# Reading a minibinder interface with a Micromonospora cellulose binding domain

The target is a cellulose binding domain-containing protein from Micromonospora: MNVLAPGGHRGLGVLGPPRRSPSPPASTCALRFSKDTDWGNGYVATVEIVNTGASALDGWTLTWTWPTGWQQVSSGWSANWSQVGTEVRVTSTPDNRRLAAGGGSTSAGFVGTYSGPNVLPGAFRLNGTVCTTR

The starting binder has 64 residues: MEEDYEEMLRLLREAFPEEEFEKKKAKFEKIIEKIKNEEDVKKFFEAVKAQLRDLLRRRRRRRR

The site lies mostly on strands of the target, which supply D36, T37, D38, G42, V44, T46, S74 to W77, V111 and T113. Target loops add W39, N41 and S78. The binder meets this surface with helices 2 and 3 and with loop residues.

All structures and binding outcomes here come from computation, and none has been measured. Each step makes one mutation in the reference, meaning the best binder so far, and is compared with it.

## 1. K27Y

Binder K27, in helix 2, hydrogen bonds to the backbone of target D36. What happens when tyrosine takes its place?

The modelled interaction gets weaker, so the starting design remains the reference. Y27 hydrogen bonds to D36 and lies against target D36, T37 and V44, while binder I31 loses its contact with D36. The ring may be displacing a neighbor, and it also removes a positive charge near an acidic patch.

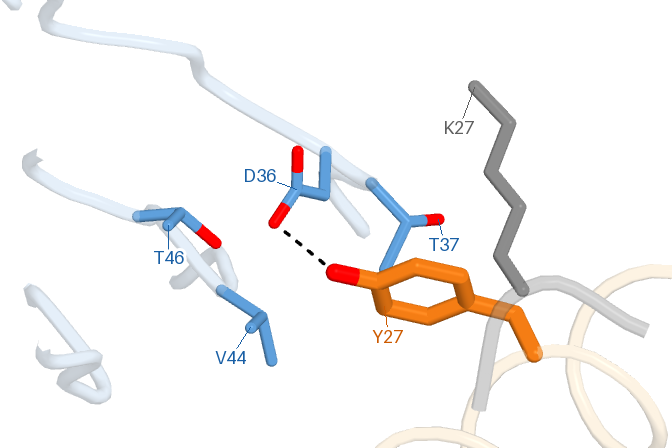
K27Y beside target D36, T37, V44 and T46, with the old side chain gray, the new one orange and target residues blue. Each close-up shows one of several predicted models, with close polar atoms joined by dashes; the text counts only contacts that most of the models share.

## 2. D40V

Binder D40, in helix 3, rests against target W77 and hydrogen bonds to the backbone of S78. How does valine fare here?

The modelled interaction becomes far weaker, and D40 stays. The variant has no reliable placement on the target, so its contacts cannot be read. Valine branches close to the backbone, which may fit this spot poorly.

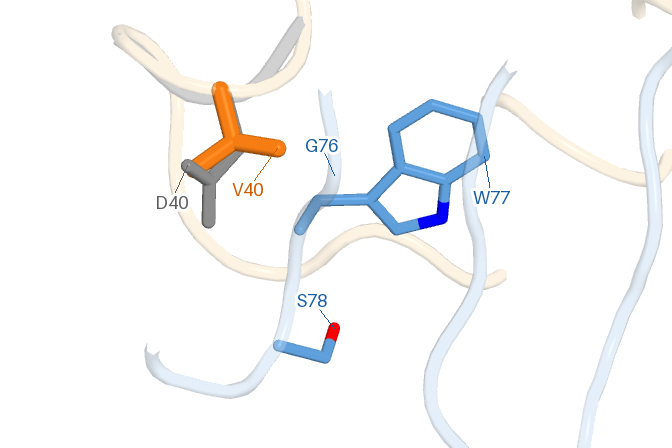
D40V laid onto the earlier design's pose, near target G76, W77 and S78.

## 3. A47F

The methyl group of binder A47, in helix 3, touches target V111. What does a phenylalanine ring do?

It weakens the modelled interaction and is dropped. F47 lies against target S74 and S75, leaving V111 to binder F44, while binder Q51 gains a hydrogen bond to target N41. Trading a small nonpolar fit for a large ring against polar serines is probably unfavorable.

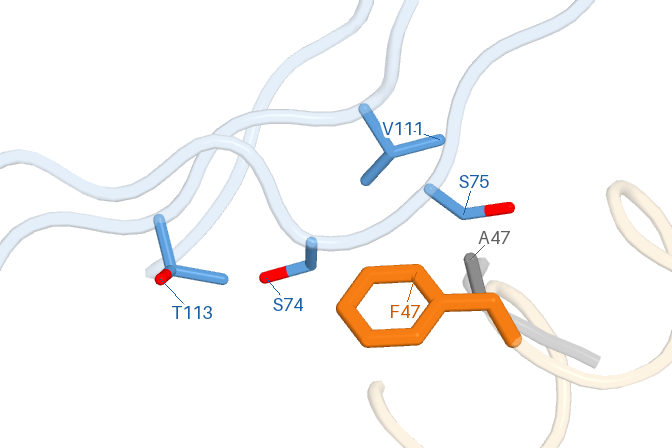
A47F with target S74, S75, V111 and T113.

## 4. L52Y

Binder L52, in helix 3, sits against target W39. How does the interface respond to tyrosine?

The modelled interaction is much weaker, and leucine is kept. No dependable bound arrangement emerges. A longer, rigid side chain ending in a hydroxyl may not fit the space that leucine fills beside the tryptophan.

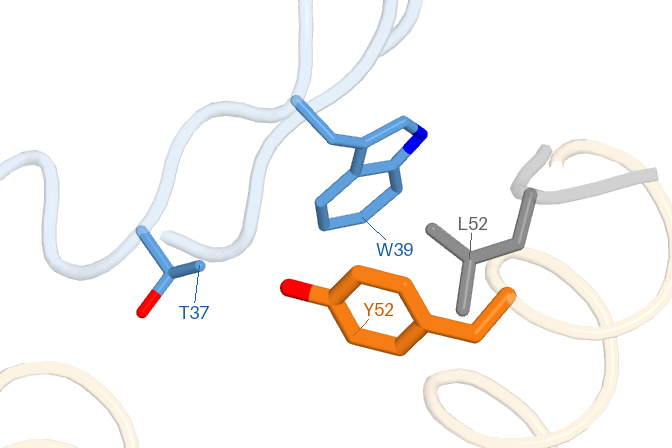
L52Y with target T37 and W39.

## 5. L55P

Further along helix 3, binder L55 also touches target W39. What follows from a change to proline?

A weaker modelled interaction follows, leaving the reference unchanged. P55 makes no lasting contact with the target, although binder R57 now reaches target N41. Proline lacks the backbone NH that a helix uses for hydrogen bonding, so local distortion may add to the cost of the lost contact.

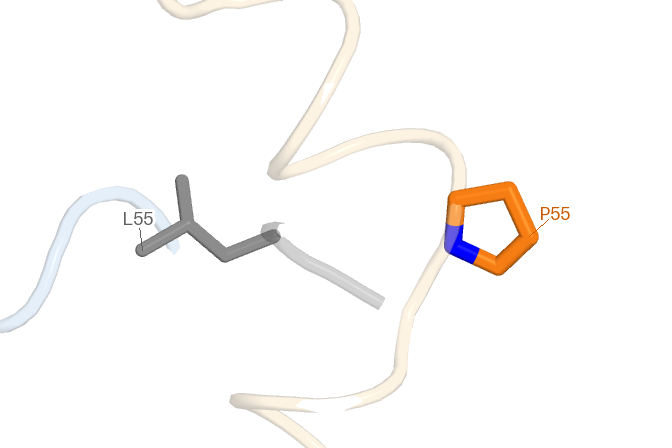
L55P with the old binder laid onto the new pose and no target residue close enough to draw.

## 6. I35L

Binder I35 lies in the loop after helix 2 and leans on target W77. Does its isomer leucine behave any differently?

It does: the modelled interaction gets weaker, and I35 stays. L35 only grazes W77, and binder D40 no longer rests against that ring. Since the two side chains are similarly hydrophobic, the position of the branch is the likely difference.

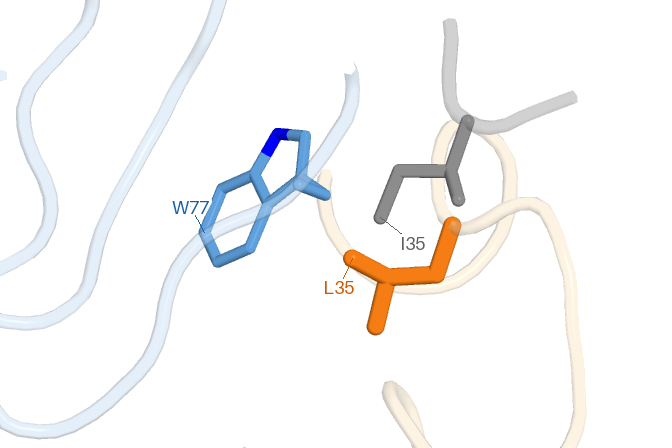
I35L next to target W77.

## 7. F44W

Binder F44, in helix 3, contacts target V44 and W77. What is the effect of enlarging it to tryptophan?

The modelled interaction weakens sharply, and the mutation is set aside. The binder no longer has a trustworthy position on the target. The double ring is probably too bulky for the space between the helix and the target's strands.

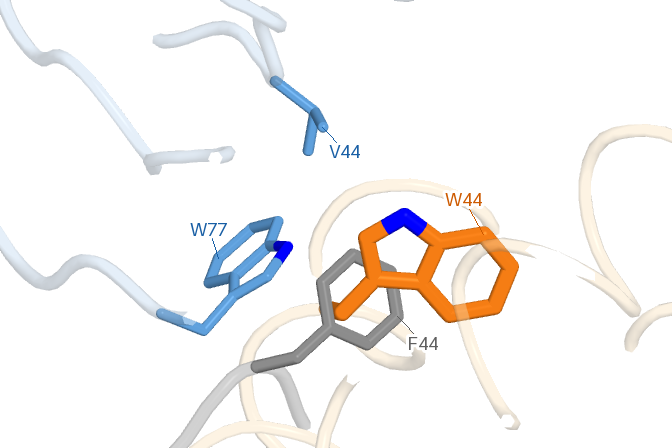
F44W with target V44 and W77.

## 8. D40Y

Binder D40 still touches target W77 and bonds to the S78 backbone. How does tyrosine compare?

Its modelled interaction is far weaker, so aspartate remains. Where this variant would sit is uncertain. A rigid ring may be hard to accommodate here, and having a tryptophan nearby does not guarantee that two rings can stack.

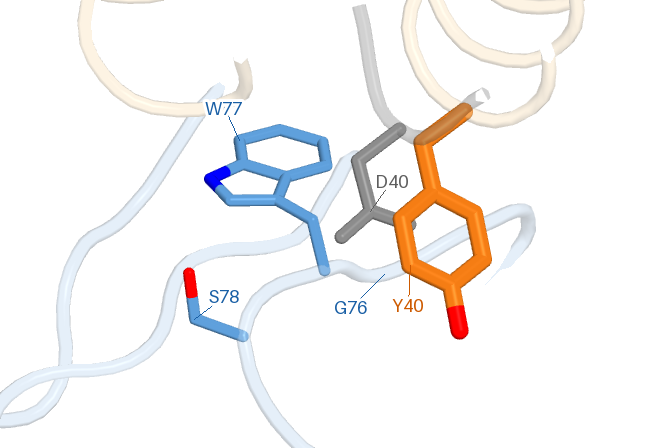
D40Y with target G76, W77 and S78.

## 9. D40N

Asparagine keeps the shape of binder D40, the neighbor of target W77 and S78, but removes its charge. What does that do?

The modelled interaction gets weaker, and the reference holds. The binder adopts a different pose, with N40 lying against target W39 and hydrogen bonding to its backbone. The contacts do not explain why such a modest change moves the binder.

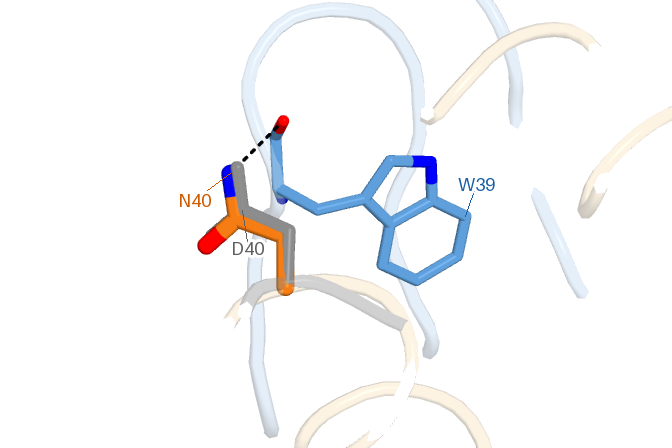
D40N near target W39, with the old binder laid onto the new pose.

## 10. L52R

Binder L52 offers a compact hydrocarbon surface to target W39. What happens with arginine, which is long and positively charged?

The modelled interaction becomes much weaker, with no credible bound position, and L52 is retained. Arginine can pair with aromatic rings, but both it and tyrosine fare badly here. That suggests the space suits a shorter, wholly nonpolar side chain.

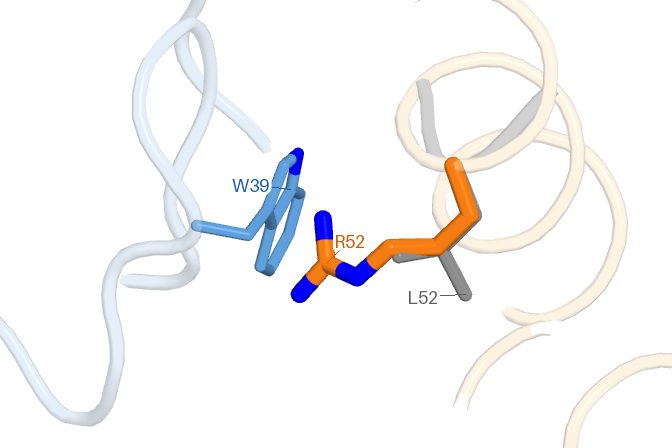
L52R laid onto the earlier design's pose, beside target W39.

## 11. I31W

From helix 2, binder I31 touches target D36, V44 and W77. How does tryptophan do in this position?

It gives a weaker modelled interaction and is not kept. W31 hydrogen bonds to D36 and lies against D36, V44 and T46, while binder K27 gains a salt bridge with D36. However, position 31 no longer touches W77, and the polar gains apparently fail to make up for isoleucine's nonpolar fit.

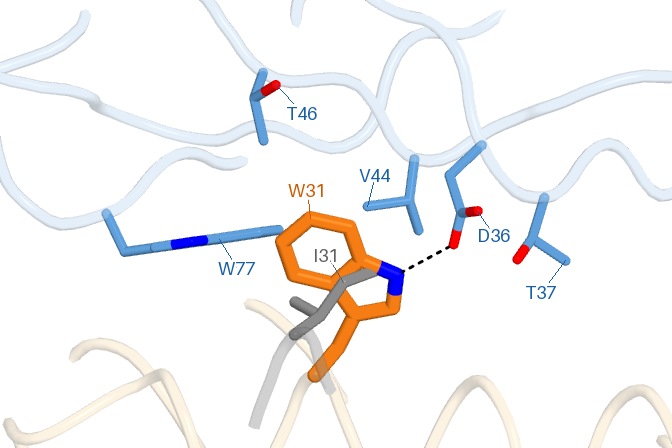
I31W among target D36, T37, V44, T46 and W77.

## 12. K34R

Binder K34, at the end of helix 2, has no consistent contact with the target. Does swapping it for arginine matter?

Yes: the modelled interaction gets far stronger, and K34R becomes the reference. R34 has no consistent contact either. Elsewhere, binder K27 settles against target D36 and binder F28 against target V44, while binder Q51 loses target T113. These shifts do not clearly explain so large a gain, though arginine's broad charged tip may suit the surface near D36.

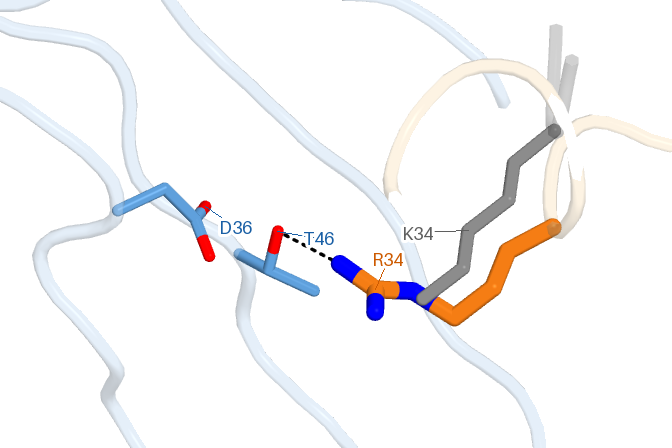
K34R with target D36 and T46.

## 13. L55F

In the new reference, binder L55 rests on target W39. What does phenylalanine change?

The modelled interaction stays about the same, so L55 remains. F55 also lies against W39, and the variant gains a contact from binder L52 to W39 and a hydrogen bond from binder D54 to target N41. Considering proline too, this position seems to accept nonpolar side chains that suit a helix, without rewarding extra size.

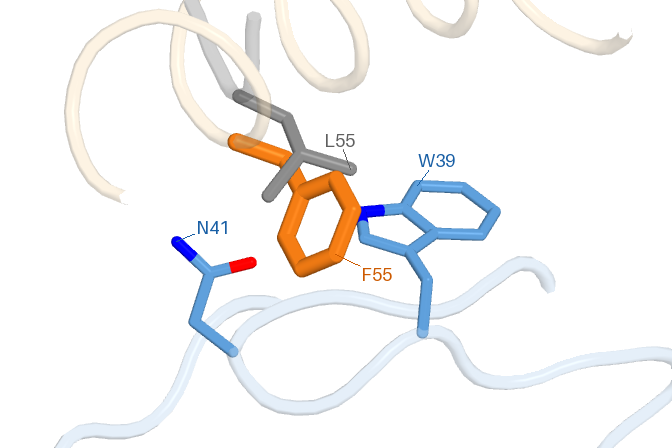
L55F with target W39 and N41.

## 14. F16Y

Binder F16 reaches target W39 from a loop. What comes of adding a hydroxyl to make tyrosine?

The modelled interaction turns far weaker, and F16 stays. Y16 merely brushes target D38 and W39, and binder K24 loses its hydrogen bond to target T37. The hydroxyl may need space or a polar partner that is unavailable, pushing the ring out of place.

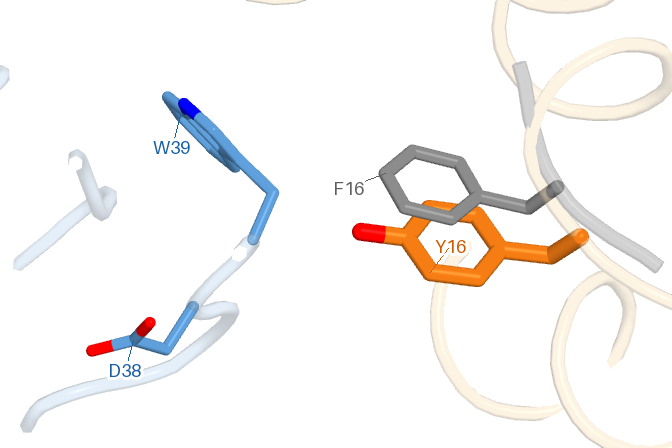
F16Y with target D38 and W39.

## 15. F44M

In the reference, binder F44 contacts target W77. How does methionine, slimmer and more flexible, compare?

The modelled interaction gets stronger, and F44M joins K34R in the reference. M44 touches both W77 and target V111. Binder F28 and V48 gain contact with target W39, and binder Q51 forms a backbone hydrogen bond with target N41.

Helix 2 gives up the hydrogen bond from K24 to target T37, along with the contacts of K27 with target D36 and F28 with target V44. Given the result with tryptophan, less bulk at position 44 probably lets helix 3 seat better.

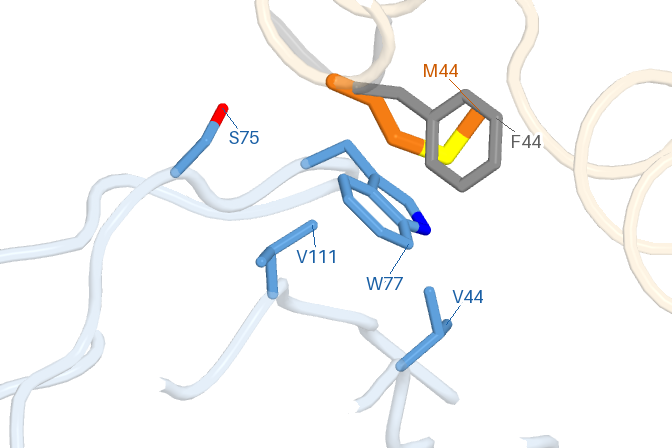
F44M with target V44, S75, W77 and V111, the old binder laid onto the new pose.

## 16. Q51S

Binder Q51, in helix 3, now touches target W39, N41 and T113, and hydrogen bonds with N41, including through backbone. What happens when it is shortened to serine?

The result is a stronger modelled interaction, and Q51S is carried forward. S51 gives up T113 but keeps the W39 contact and the bonds with N41, and adds a hydrogen bond to W39. Binder L55 also comes to rest against N41. A short polar side chain may let the helix approach this loop more closely.

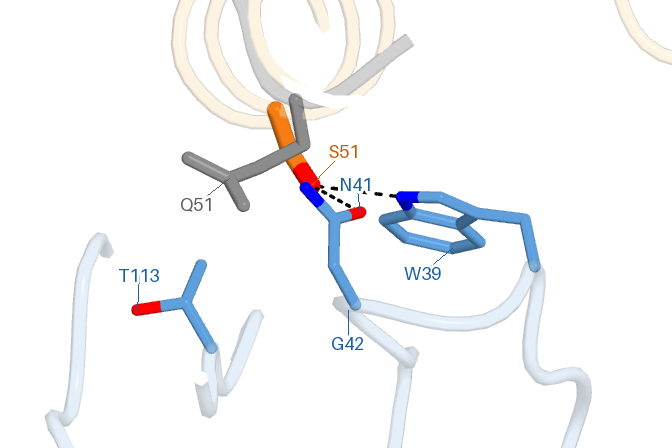
Q51S with target W39, N41, G42 and T113.

## 17. F28Y

Binder F28, in helix 2, lies against target T37 and W39. How does tyrosine fare here?

The modelled interaction is far weaker, so F28 is kept. Y28 touches the same residues, so the contacts alone do not account for the loss. One possibility is that the hydroxyl is shielded from water without finding a hydrogen bond partner.

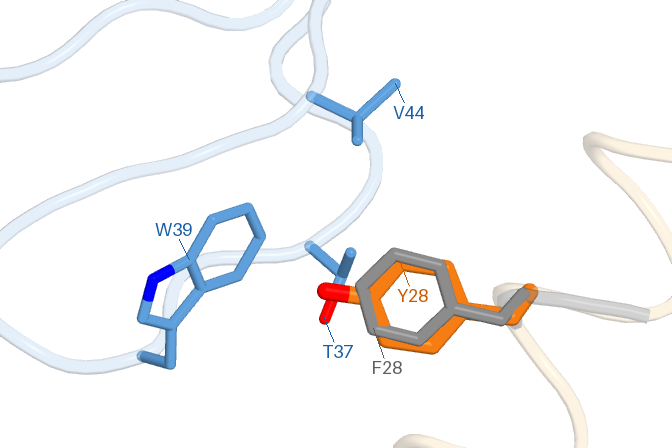
F28Y with target T37, W39 and V44.

## 18. D40M

By now binder D40 touches target W77 without its earlier bond to S78. What does methionine do?

The modelled interaction is essentially unchanged, and the reference keeps D40. M40 rests against W77 as well, so a negative charge appears dispensable in this design. A flexible, unbranched chain may fit where valine and tyrosine do not, but those and asparagine were tested in the starting design, which limits the comparison.

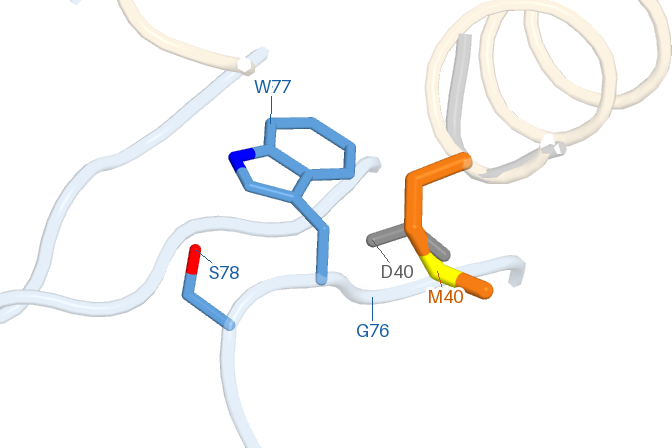
D40M with target G76, W77 and S78.

## What this target asks of a binder

The best design carries K34R, F44M and Q51S: MEEDYEEMLRLLREAFPEEEFEKKKAKFEKIIERIKNEEDVKKMFEAVKASLRDLLRRRRRRRR

Its modelled interaction is far stronger than that of the starting design, and its interface is predicted with confidence. Here binder R34 forms a salt bridge with target D36 and a hydrogen bond to target T46, neither of which is established when the mutation first appears.

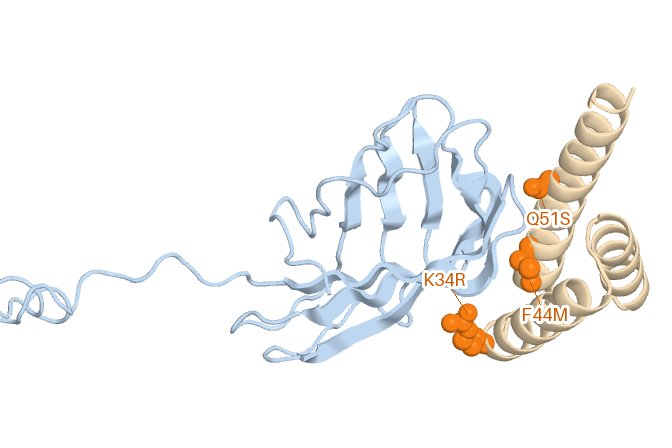
The final complex, with the target pale blue, the binder pale orange and side chains that differ from the start as orange spheres.

The predictions favor well-fitted nonpolar side chains around the target's tryptophans. Binder F16, F28, V48 and L52 gather at target W39, while binder I35 and M44 meet target W77, alongside aspartate or methionine at binder position 40. Binder I31 covers target D36 and V44, and the small A47 suits target V111. Leucine and phenylalanine do about equally well at binder position 55.

Among polar residues, the predictions favor arginine at binder position 34, facing target D36, and serine at 51, bonding with target W39 and N41. Binder K24 and K27 line the target strand around T37 and D38.

They argue against hydroxyls on the binder rings at 16 and 28, larger aromatics at 27, 31, 44 and 47, and tyrosine or arginine at 52. Leucine at 35, proline at 55, and valine, tyrosine or asparagine at 40 are also disfavored. On this surface, predicted strength seems to depend more on the fit of each side chain than on added bulk.